The target is a DUF4240 domain-containing protein from the bacterial family Polyangiaceae. Its binding site is a mostly helical surface that mixes hydrophobic and charged side chains, and the binder is an antibody Fv. All structures and binding effects here come from computation, and none has been measured in a laboratory.

Target sequence: MEDEQPFRPTDISEWFWTLIRKAGKNRETLRALLSTLSRDEIHRFHREFEDASVELQTDPFLQHIDEDESEDGVEDIANWVVSQGFEVYQDVWDHPSHIPPHVDVGNREDLYGIAGEVYAARFSQSIGEHEEEDDEENDDDDD

Starting design: VH: EVKLHQSGAELVNPGASVKISCKAPGYTYTFSLYEWVKQRPGHGLEWIGEIITSTGLTNYNEKFKDKATFTADTSSNTAYMQLSSLTSDDSAVYYCAKEDFHYWGQGTTVTVSS VL: DIELTQSPSSMYASLGERVTITCKASQDVKKYLNWFQQKPGKSPKTLIYHARTLADGVPSRFSGSGSGQDYSLIISSLEFEDMGIYYCLQYNGLPSTFGGGTKLELK

Predicted complex (target, then binder):
Amino acid sequence: MEDEQPFRPTDISEWFWTLIRKAGKNRETLRALLSTLSRDEIHRFHREFEDASVELQTDPFLQHIDEDESEDGVEDIANWVVSQGFEVYQDVWDHPSHIPPHVDVGNREDLYGIAGEVYAARFSQSIGEHEEEDDEENDDDDD
Amino acid sequence: EVKLHQSGAELVNPGASVKISCKAPGYTYTFSLYEWVKQRPGHGLEWIGEIITSTGLTNYNEKFKDKATFTADTSSNTAYMQLSSLTSDDSAVYYCAKEDFHYWGQGTTVTVSS
Amino acid sequence: DIELTQSPSSMYASLGERVTITCKASQDVKKYLNWFQQKPGKSPKTLIYHARTLADGVPSRFSGSGSGQDYSLIISSLEFEDMGIYYCLQYNGLPSTFGGGTKLELK
Repeated sequence: MEDEQPFRPTDISEWFWTLIRKAGKNRETLRALLSTLSRDEIHRFHREFEDASVELQTDPFLQHIDEDESEDGVEDIANWVVSQGFEVYQDVWDHPSHIPPHVDVGNREDLYGIAGEVYAARFSQSIGEHEEEDDEENDDDDD
Repeated sequence: EVKLHQSGAELVNPGASVKISCKAPGYTYTFSLYEWVKQRPGHGLEWIGEIITSTGLTNYNEKFKDKATFTADTSSNTAYMQLSSLTSDDSAVYYCAKEDFHYWGQGTTVTVSS
Repeated sequence: DIELTQSPSSMYASLGERVTITCKASQDVKKYLNWFQQKPGKSPKTLIYHARTLADGVPSRFSGSGSGQDYSLIISSLEFEDMGIYYCLQYNGLPSTFGGGTKLELK
């Protein structure tokens, strides 16, 4: 009979929020930062981004988004909020009505897709197919 | 709580250089933001600058631009600050901090003999 | 450079009192402002980050507030272990800068 602790924006790592802050809402700056990271770290950044984003895609935030937004539109709004950094994310978390009711699809401040692009360019593999390094070392020693 | 471990105290002659290390034991990420801070006895705190370990990008306070040099070793997750051409004004406690000052090292006392 | 002005520079307070320390920035720092405590001979310890977020392991009697240029650290009921020097720090603009400190002593 243990209650699980509800999500808080501080459950996303300080490493992630620092990296978002240093990206400065700039896609090319984020690309440069991520391009120097390991495969596992690029994937972790991607996962933490999605974890933060998914928390904004349900009530009480949904009731403040335009009723005719698709699921992809809701995701775009949440990704934009994460991209703005900890201050904006925390403000929306504390005041759900501050979530934007819509965002422009081509917004250059949206940082979501950059990890996937860097991962694919460096490893010739979709980030959705990521496997942890430990499993690779242990299982497939054919050479 | 993440703890930063800095190298030990230094007693040096004027004109010498010292290199202070800062490490987060058990930290496995290659991206880290390290900040360096000076505190003189009875004085306030001064930001010396910062380094992003994964890229080597640095930002220096203009006041320290010719005094401090930052480097990093990504494989060991260690940041370094070298202080050069030491004078008595450089005698201070030097702190590293990490991730927008969320974590602080224990400090490294540098004493420049007069 | 963004100047941070702390008030008061020092104060005496009794156990159980509510203590408020202020930090005024010369320009908007967008809540990129931390509070930390330093005890004699010890390293700094972050109490509050991002203006109002309590750091892990910090007692709930500490809180932060403010936005723009005006920020406060509040100790709701002073305890003996709270003696020391308190600093604000902004990291919105480069160079990052510190307040002058507030020395808190037992009355």

Numbering is sequential along each chain, with no antibody scheme applied. Binder residues are marked VH or VL, and unmarked residues belong to the target. Each trial is compared with the baseline, the best design so far.

## Trial 1: VH 31 and VL 52

Problem: Are VH F31L and VL R52Y predicted to be favourable or unfavourable for binding?

Solution: Strongly unfavourable, and no reliable pose emerges. In the baseline, VH Phe31 in CDR-H1 lies against Trp15, Thr18 and Leu19, while VL Arg52 in CDR-L2 forms a salt bridge with Asp94. Leucine offers less surface than the ring and tyrosine has no charge, so either loss could matter.

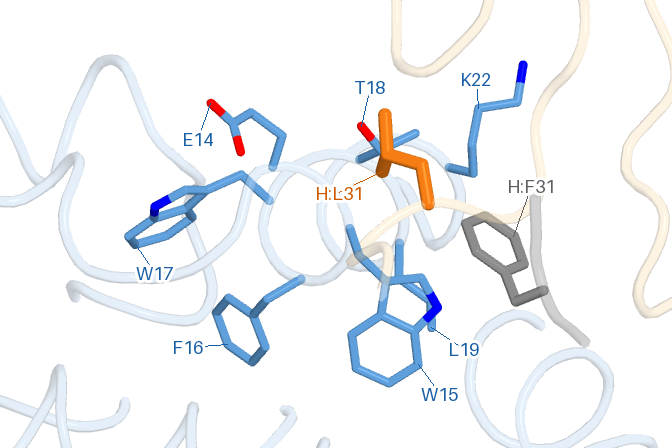
VH F31L near Trp15, Thr18 and Leu19, laid onto the baseline pose, with the old side chain gray, the new one orange and target residues blue. Throughout, dashed lines are the polar contacts of just the one model drawn; the text counts only contacts that most of the models share.

## Trial 2: VH 99 and VL 31

Problem: Are VH E99L and VL K31G bad news for predicted binding?

Solution: No, they are good news, and both enter the baseline. VH Glu99 in CDR-H3 only grazes Glu14, Trp15 and Thr18, whereas leucine packs against the latter two. Putting a hydrophobic group beside the tryptophan and removing an acid near Glu14 plausibly helps. In CDR-L1, VL Gly31 gives up most of the lysine's contact with Glu87, though its own effect can't be separated.

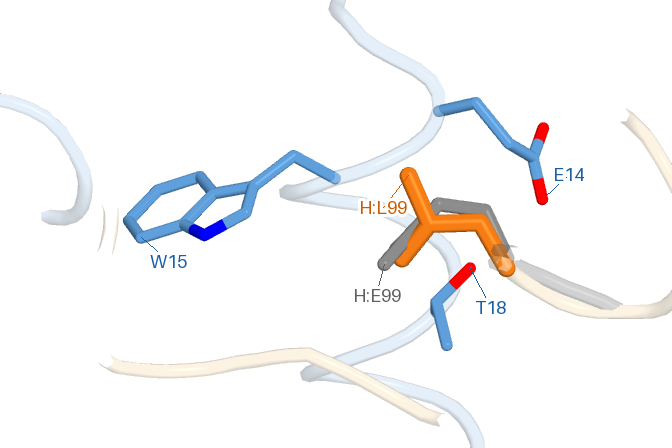
VH E99L beside Glu14, Trp15 and Thr18.

## Trial 3: VH 29 and VH 31

Problem: Do VH Y29H and VH F31K weaken predicted binding?

Solution: Yes, severely, leaving no trustworthy pose. VH Tyr29 in CDR-H1 rests on Trp15, Glu41 and Arg44 and hydrogen-bonds to Arg44, contacts that a shorter histidine may miss. Lysine at VH 31 would bring a charge into the hydrophobic patch around Trp15 and Leu19, which is probably costly.

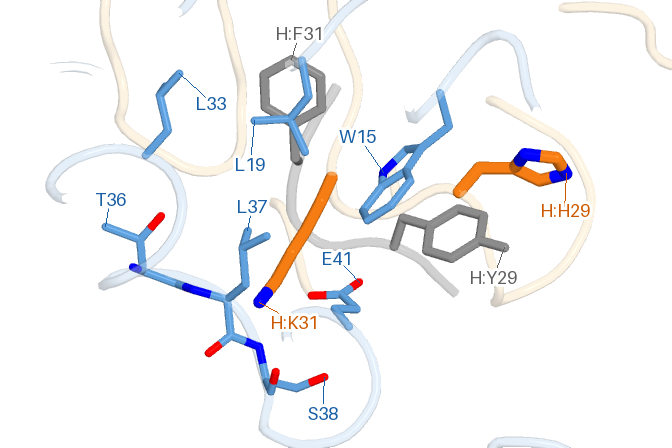
VH F31K and Y29H, laid onto the baseline pose near Trp15, Leu19 and Glu41.

## Trial 4: VH 31 and VL 49

Problem: What happens to modelled binding with VH F31V and VL Y49D?

Solution: It gets much weaker, and the complex can't be placed with confidence. Valine is hydrophobic but may be too short to replace the ring of VH Phe31. The framework residue VL Tyr49 only brushes Thr10 and Glu14, yet an aspartate there could be repelled by Glu14.

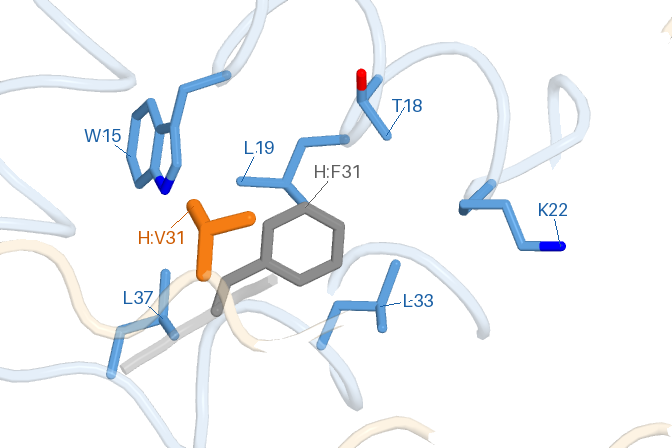
VH F31V, laid onto the baseline pose near Trp15, Thr18 and Leu19.

## Trial 5: VH 28 and VH 50

Problem: If we make VH T28Y and VH E50D, do we lose predicted affinity?

Solution: Yes, it falls sharply, with no dependable pose. VH Glu50 in CDR-H2 forms a salt bridge with Lys22, and aspartate, one carbon shorter, may not reach. VH Thr28 in CDR-H1 has little contact with Glu41, but a bulky tyrosine might disturb the loop.

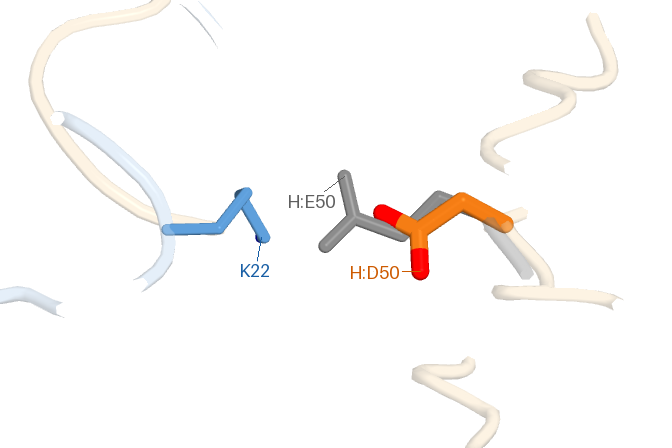
VH E50D, laid onto the baseline pose beside Lys22.

## Trial 6: VH 29 and VL 91

Problem: Assume VH Y29N and VL Y91L are introduced. Is binding predicted to drop?

Solution: No, it is predicted to stay about level, and the baseline stands. VH Asn29 loses the tyrosine's contacts with Trp15 and Arg44 and only skims Glu41. In CDR-L3, VL Leu91 keeps both the packing and the backbone hydrogen bond to Arg21. Neither tyrosine appears essential, although opposing effects could be cancelling.

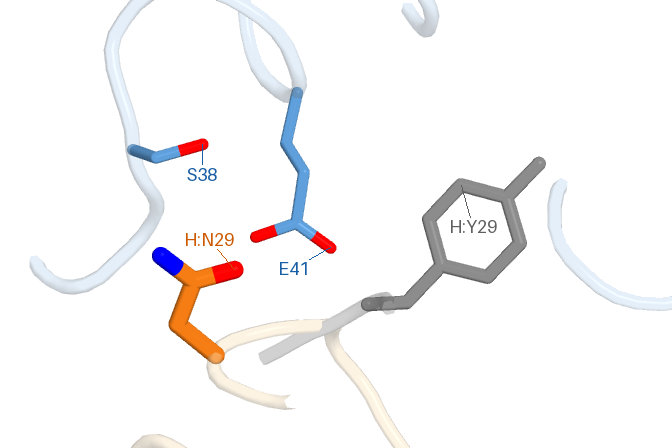
VH Y29N near Ser38 and Glu41, with the old binder laid onto the new pose.

## Trial 7: VH 33 and VL 31

Problem: Do VH L33E and VL G31E look favourable or unfavourable in the prediction?

Solution: Unfavourable. VH Leu33 in CDR-H1 packs against Thr18 and Lys22, and glutamate trades the Thr18 contact for a salt bridge with Lys22. VL Glu31 sits close to the like-charged Glu87, and VH Leu99 loses Trp15. VH Glu35 and VH Asp100 also pair with Lys22, but the extra bridges apparently can't offset the repulsion and lost packing.

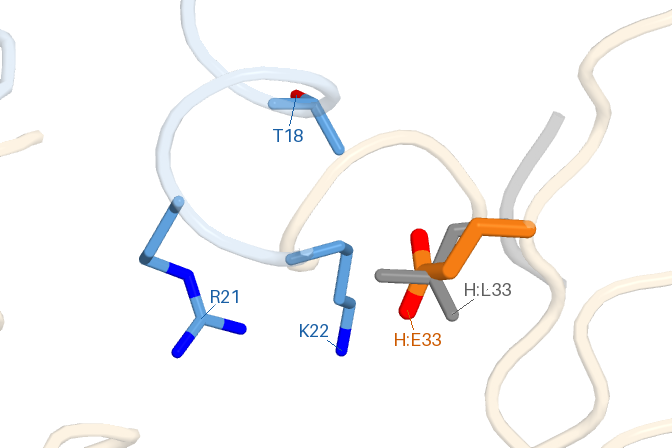
VH L33E beside Thr18, Arg21 and Lys22.

## Trial 8: VH 29 and VH 99

Problem: Are VH Y29T and VH L99R bad news for modelled binding?

Solution: Yes, very bad news, and no credible pose is found. Arginine would put a long, charged side chain where VH Leu99 fits against Trp15 and Thr18. Since a small residue at VH 29 is tolerated in trial 6, the arginine is the likelier culprit.

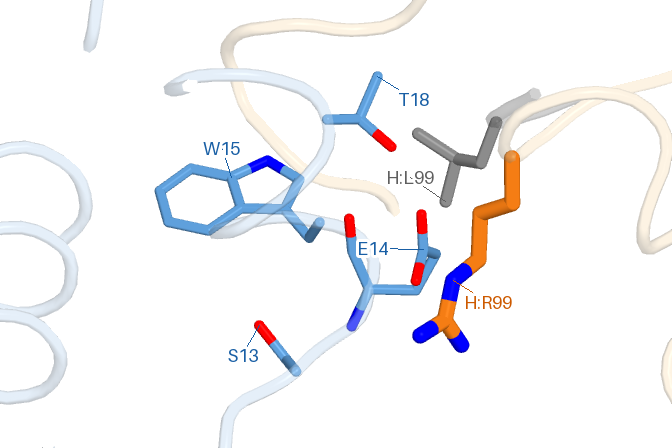
VH L99R, laid onto the baseline pose near Glu14, Trp15 and Thr18.

## Trial 9: VL 53 and VL 91

Problem: Do VL T53N and VL Y91F weaken binding in the model?

Solution: No, they strengthen it, and both join the baseline. VL Thr53 in CDR-L2 has only glancing contact with Thr10 and Phe86. Asparagine packs against both, and its amide hydrogen-bonds to Gln90, a plausible source of the gain. VL Phe91 sheds a hydroxyl while holding Arg21 as before. New packing also appears between VH Asp100 and Thr18, VL Tyr32 and Glu87, and VL Arg52 and Gln90.

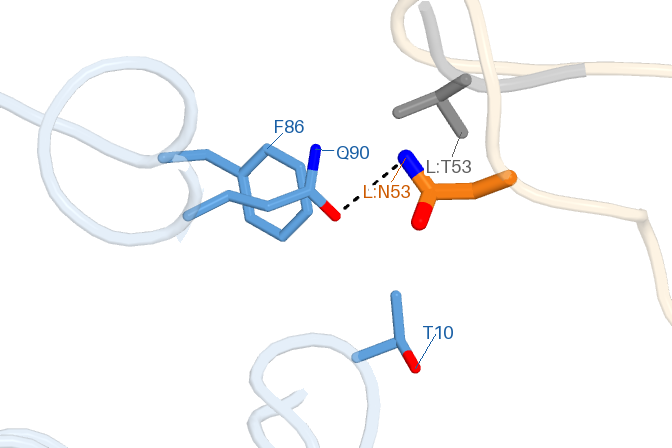
VL T53N beside Thr10, Phe86 and Gln90.

## Trial 10: VH 99 and VL 53

Problem: What is predicted for binding if we go with VH L99Q and VL N53S?

Solution: It gets far weaker. Polar VH Gln99 makes only faint contact with Trp15 and Thr18. VL Ser53, seemingly too short, loses the Gln90 hydrogen bond and most of the packing on Thr10 and Phe86. VH Phe31 also loses its packing on Trp15, so both chains loosen at once.

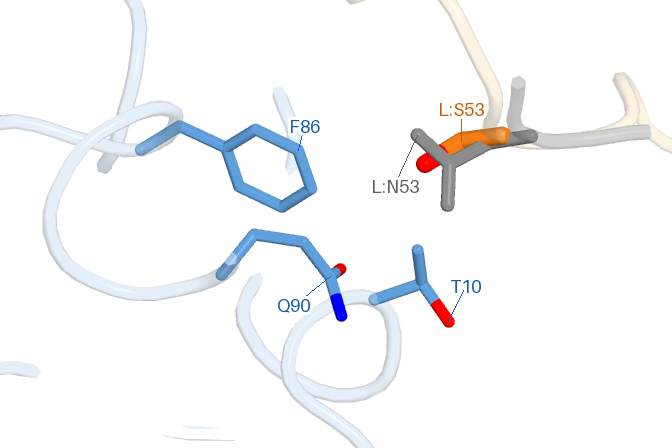
VL N53S beside Thr10, Phe86 and Gln90.

## Trial 11: VL 32 and VL 50

Problem: If we make VL Y32F and VL H50Q, is affinity expected to suffer?

Solution: Yes, heavily. VL Tyr32 in CDR-L1 spans Arg21 and Glu87, but phenylalanine keeps only Arg21. VL His50 in CDR-L2 packs on Phe86 and Glu87 and hydrogen-bonds to the latter, while glutamine keeps only Phe86. Both changes let go of Glu87, suggesting that this acid needs well-placed polar partners.

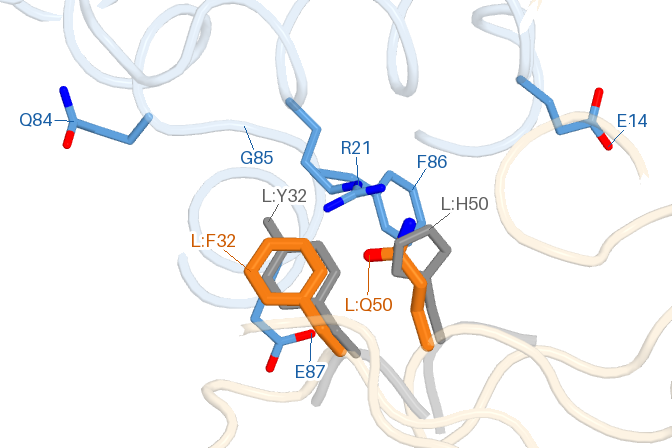
VL H50Q and Y32F near Arg21, Phe86 and Glu87.

## Trial 12: VL 31 and VL 91

Problem: Assume VL G31R and VL F91Y are introduced. Is binding predicted to fall?

Solution: Yes, by a large margin. VL Arg31 approaches Glu87, Gln90, Asp91 and Asp94 but forms no salt bridge. VL Tyr91 keeps the backbone hydrogen bond to Arg21 and loses the packing, and VL Arg52 loses Gln90. Earlier baselines work with tyrosine at VL 91, so these contacts only partly explain so large a drop.

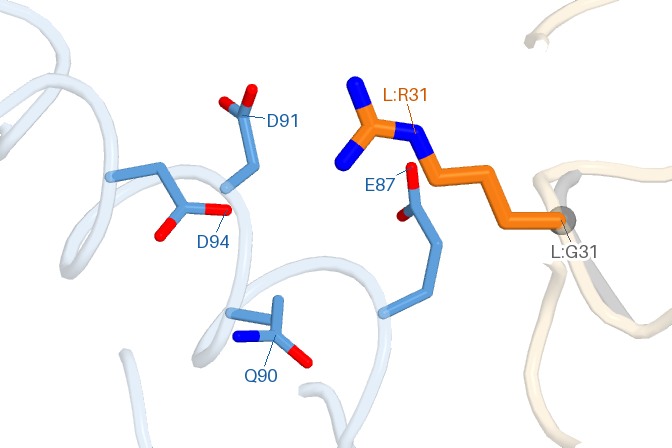
VL G31R near Glu87, Gln90, Asp91 and Asp94.

## Trial 13: VH 26 and VL 91

Problem: Are VH G26L and VL F91S computed to be favourable or unfavourable?

Solution: Very unfavourable. VL Ser91 loses both the packing and the backbone hydrogen bond to Arg21. Tyrosine, leucine and phenylalanine can all supply these, so side-chain bulk may help position the backbone. In CDR-H1, VH Leu26 loses the glycine's slight contact with Asp141 and could also strain the loop.

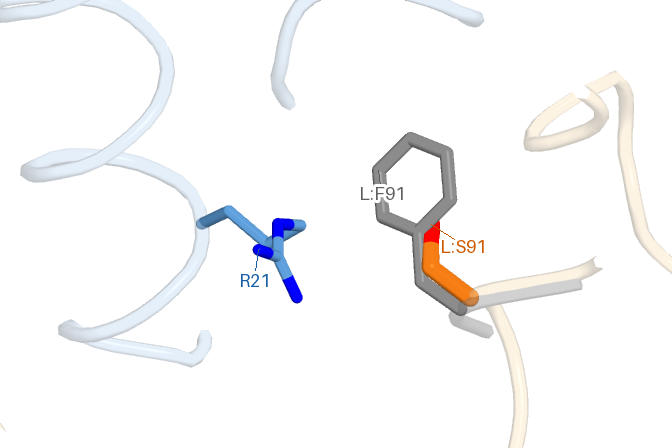
VL F91S beside Arg21.

## Trial 14: VH 33 and VH 99

Problem: Are VH L33F and VH L99I bad news for expected binding?

Solution: Yes, the predicted loss is large. VH Phe33 keeps Lys22 but loses Thr18. VH Ile99, branched closer to the backbone than leucine, contacts Glu14 instead of Trp15 and Thr18. VH Asp100 loses Thr18 too. Both replacements are hydrophobic, so shape appears to matter here.

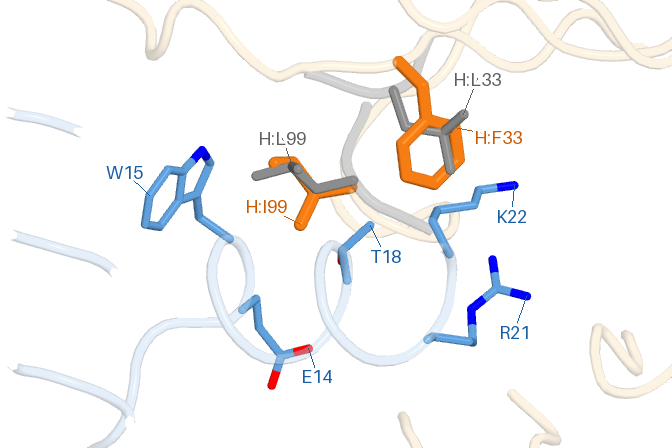
VH L33F and L99I near Glu14, Trp15, Thr18 and Lys22.

## Trial 15: VH 33 and VH 99 again

Problem: Do VH L33Q and VH L99Y weaken computed binding?

Solution: Yes, greatly. Yet VH Gln33 still packs on Thr18 and Lys22, and VH Tyr99 on Trp15 and Thr18, so the direct contacts don't explain it. VH Ile52 loses Leu33 and VH Asp100 loses Thr18, hinting that added polarity or bulk unsettles the neighbours.

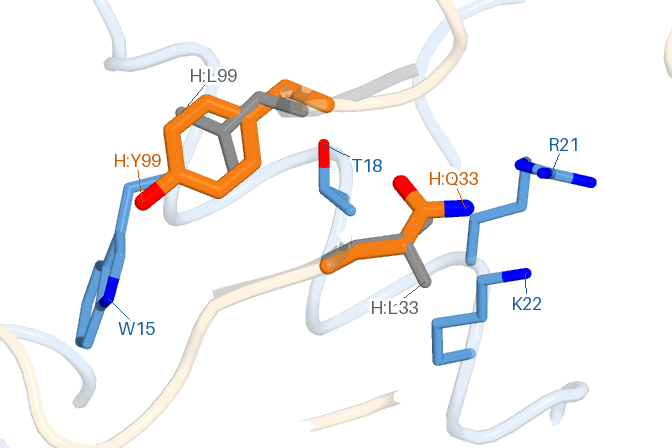
VH L33Q and L99Y near Trp15, Thr18 and Lys22.

## Trial 16: VH 27 and VH 31

Problem: What happens to predicted binding with VH Y27V and VH F31I?

Solution: It gets weaker. VH Ile31 keeps the backbone hydrogen bond to Trp15 and the packing on Trp15, Leu19 and Leu37, but swaps Thr18 for Leu33. VH Leu99 also loses Trp15, so isoleucine seems an imperfect substitute for the ring. In CDR-H1, VH Val27 gives up the tyrosine's marginal contact with Asn138.

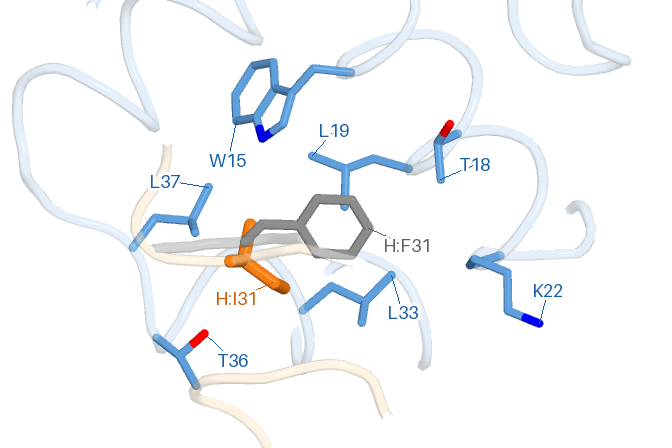
VH F31I among Trp15, Thr18, Leu19, Leu33 and Leu37.

## Trial 17: VH 29 and VH 30

Problem: If we make VH Y29R and VH T30R, do we lose modelled affinity?

Solution: No, we gain it, and both changes are kept. VH Arg29 still packs on Trp15, Glu41 and Arg44, though a like-charge approach replaces the Arg44 hydrogen bond. VH Arg30 loses the threonine's side-chain hydrogen bond to Glu41 but keeps the backbone one and the Leu37 contact. It also reaches Ser38 and hydrogen-bonds to the backbone of Thr36, while VH Phe31 gains a backbone bond to Glu41. Longer reach, and perhaps positive charge on an acidic target, may outweigh the repulsion.

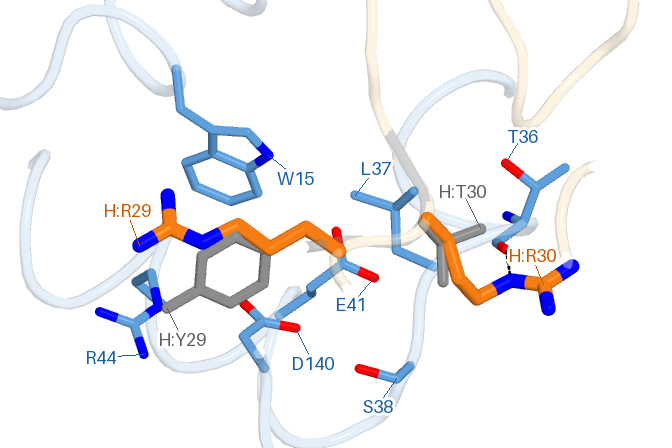
VH Y29R and T30R near Trp15, Thr36, Leu37, Ser38, Glu41 and Arg44.

## What the target wants

The best design comes from trial 17 and carries VH Y29R, T30R and E99L with VL K31G, T53N and Y91F. It is predicted to bind far better than the start, with a confidently modelled interface.

Final design: VH: EVKLHQSGAELVNPGASVKISCKAPGYTRRFSLYEWVKQRPGHGLEWIGEIITSTGLTNYNEKFKDKATFTADTSSNTAYMQLSSLTSDDSAVYYCAKLDFHYWGQGTTVTVSS VL: DIELTQSPSSMYASLGERVTITCKASQDVKGYLNWFQQKPGKSPKTLIYHARNLADGVPSRFSGSGSGQDYSLIISSLEFEDMGIYYCLQFNGLPSTFGGGTKLELK

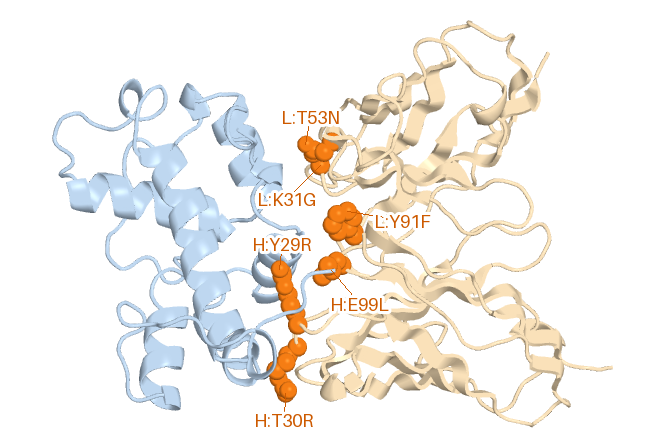
The final complex, with the target pale blue, the binder pale orange and side chains that differ from the start as orange spheres.

Every trial pairs two changes, so preferences at single positions are inferences. The predictions favour closely fitting hydrophobic side chains around Trp15, Thr18 and Leu19: phenylalanine at VH 31 and leucine at VH 33 and VH 99. Beside them, Lys22 and Arg21 pair with VH Glu50 and VH Asp100, and Arg21 also suits a bulky hydrophobic residue at VL 91.

The stretch from Phe86 to Asp94 favours polar partners: VL Tyr32 and VL His50 for Glu87, VL Asn53 for Gln90, and VL Arg52 for Asp94. Glycine serves at VL 31. Near Thr36 and Glu41, arginines at VH 29 and VH 30 are favoured as a pair.

The predictions argue against charging or reshaping the hydrophobic trio, placing an acid beside Glu87, and shortening the side chains that reach Lys22, Arg21 or Gln90. Even conservative swaps can accompany large predicted losses, and extra salt bridges need not make up for lost packing.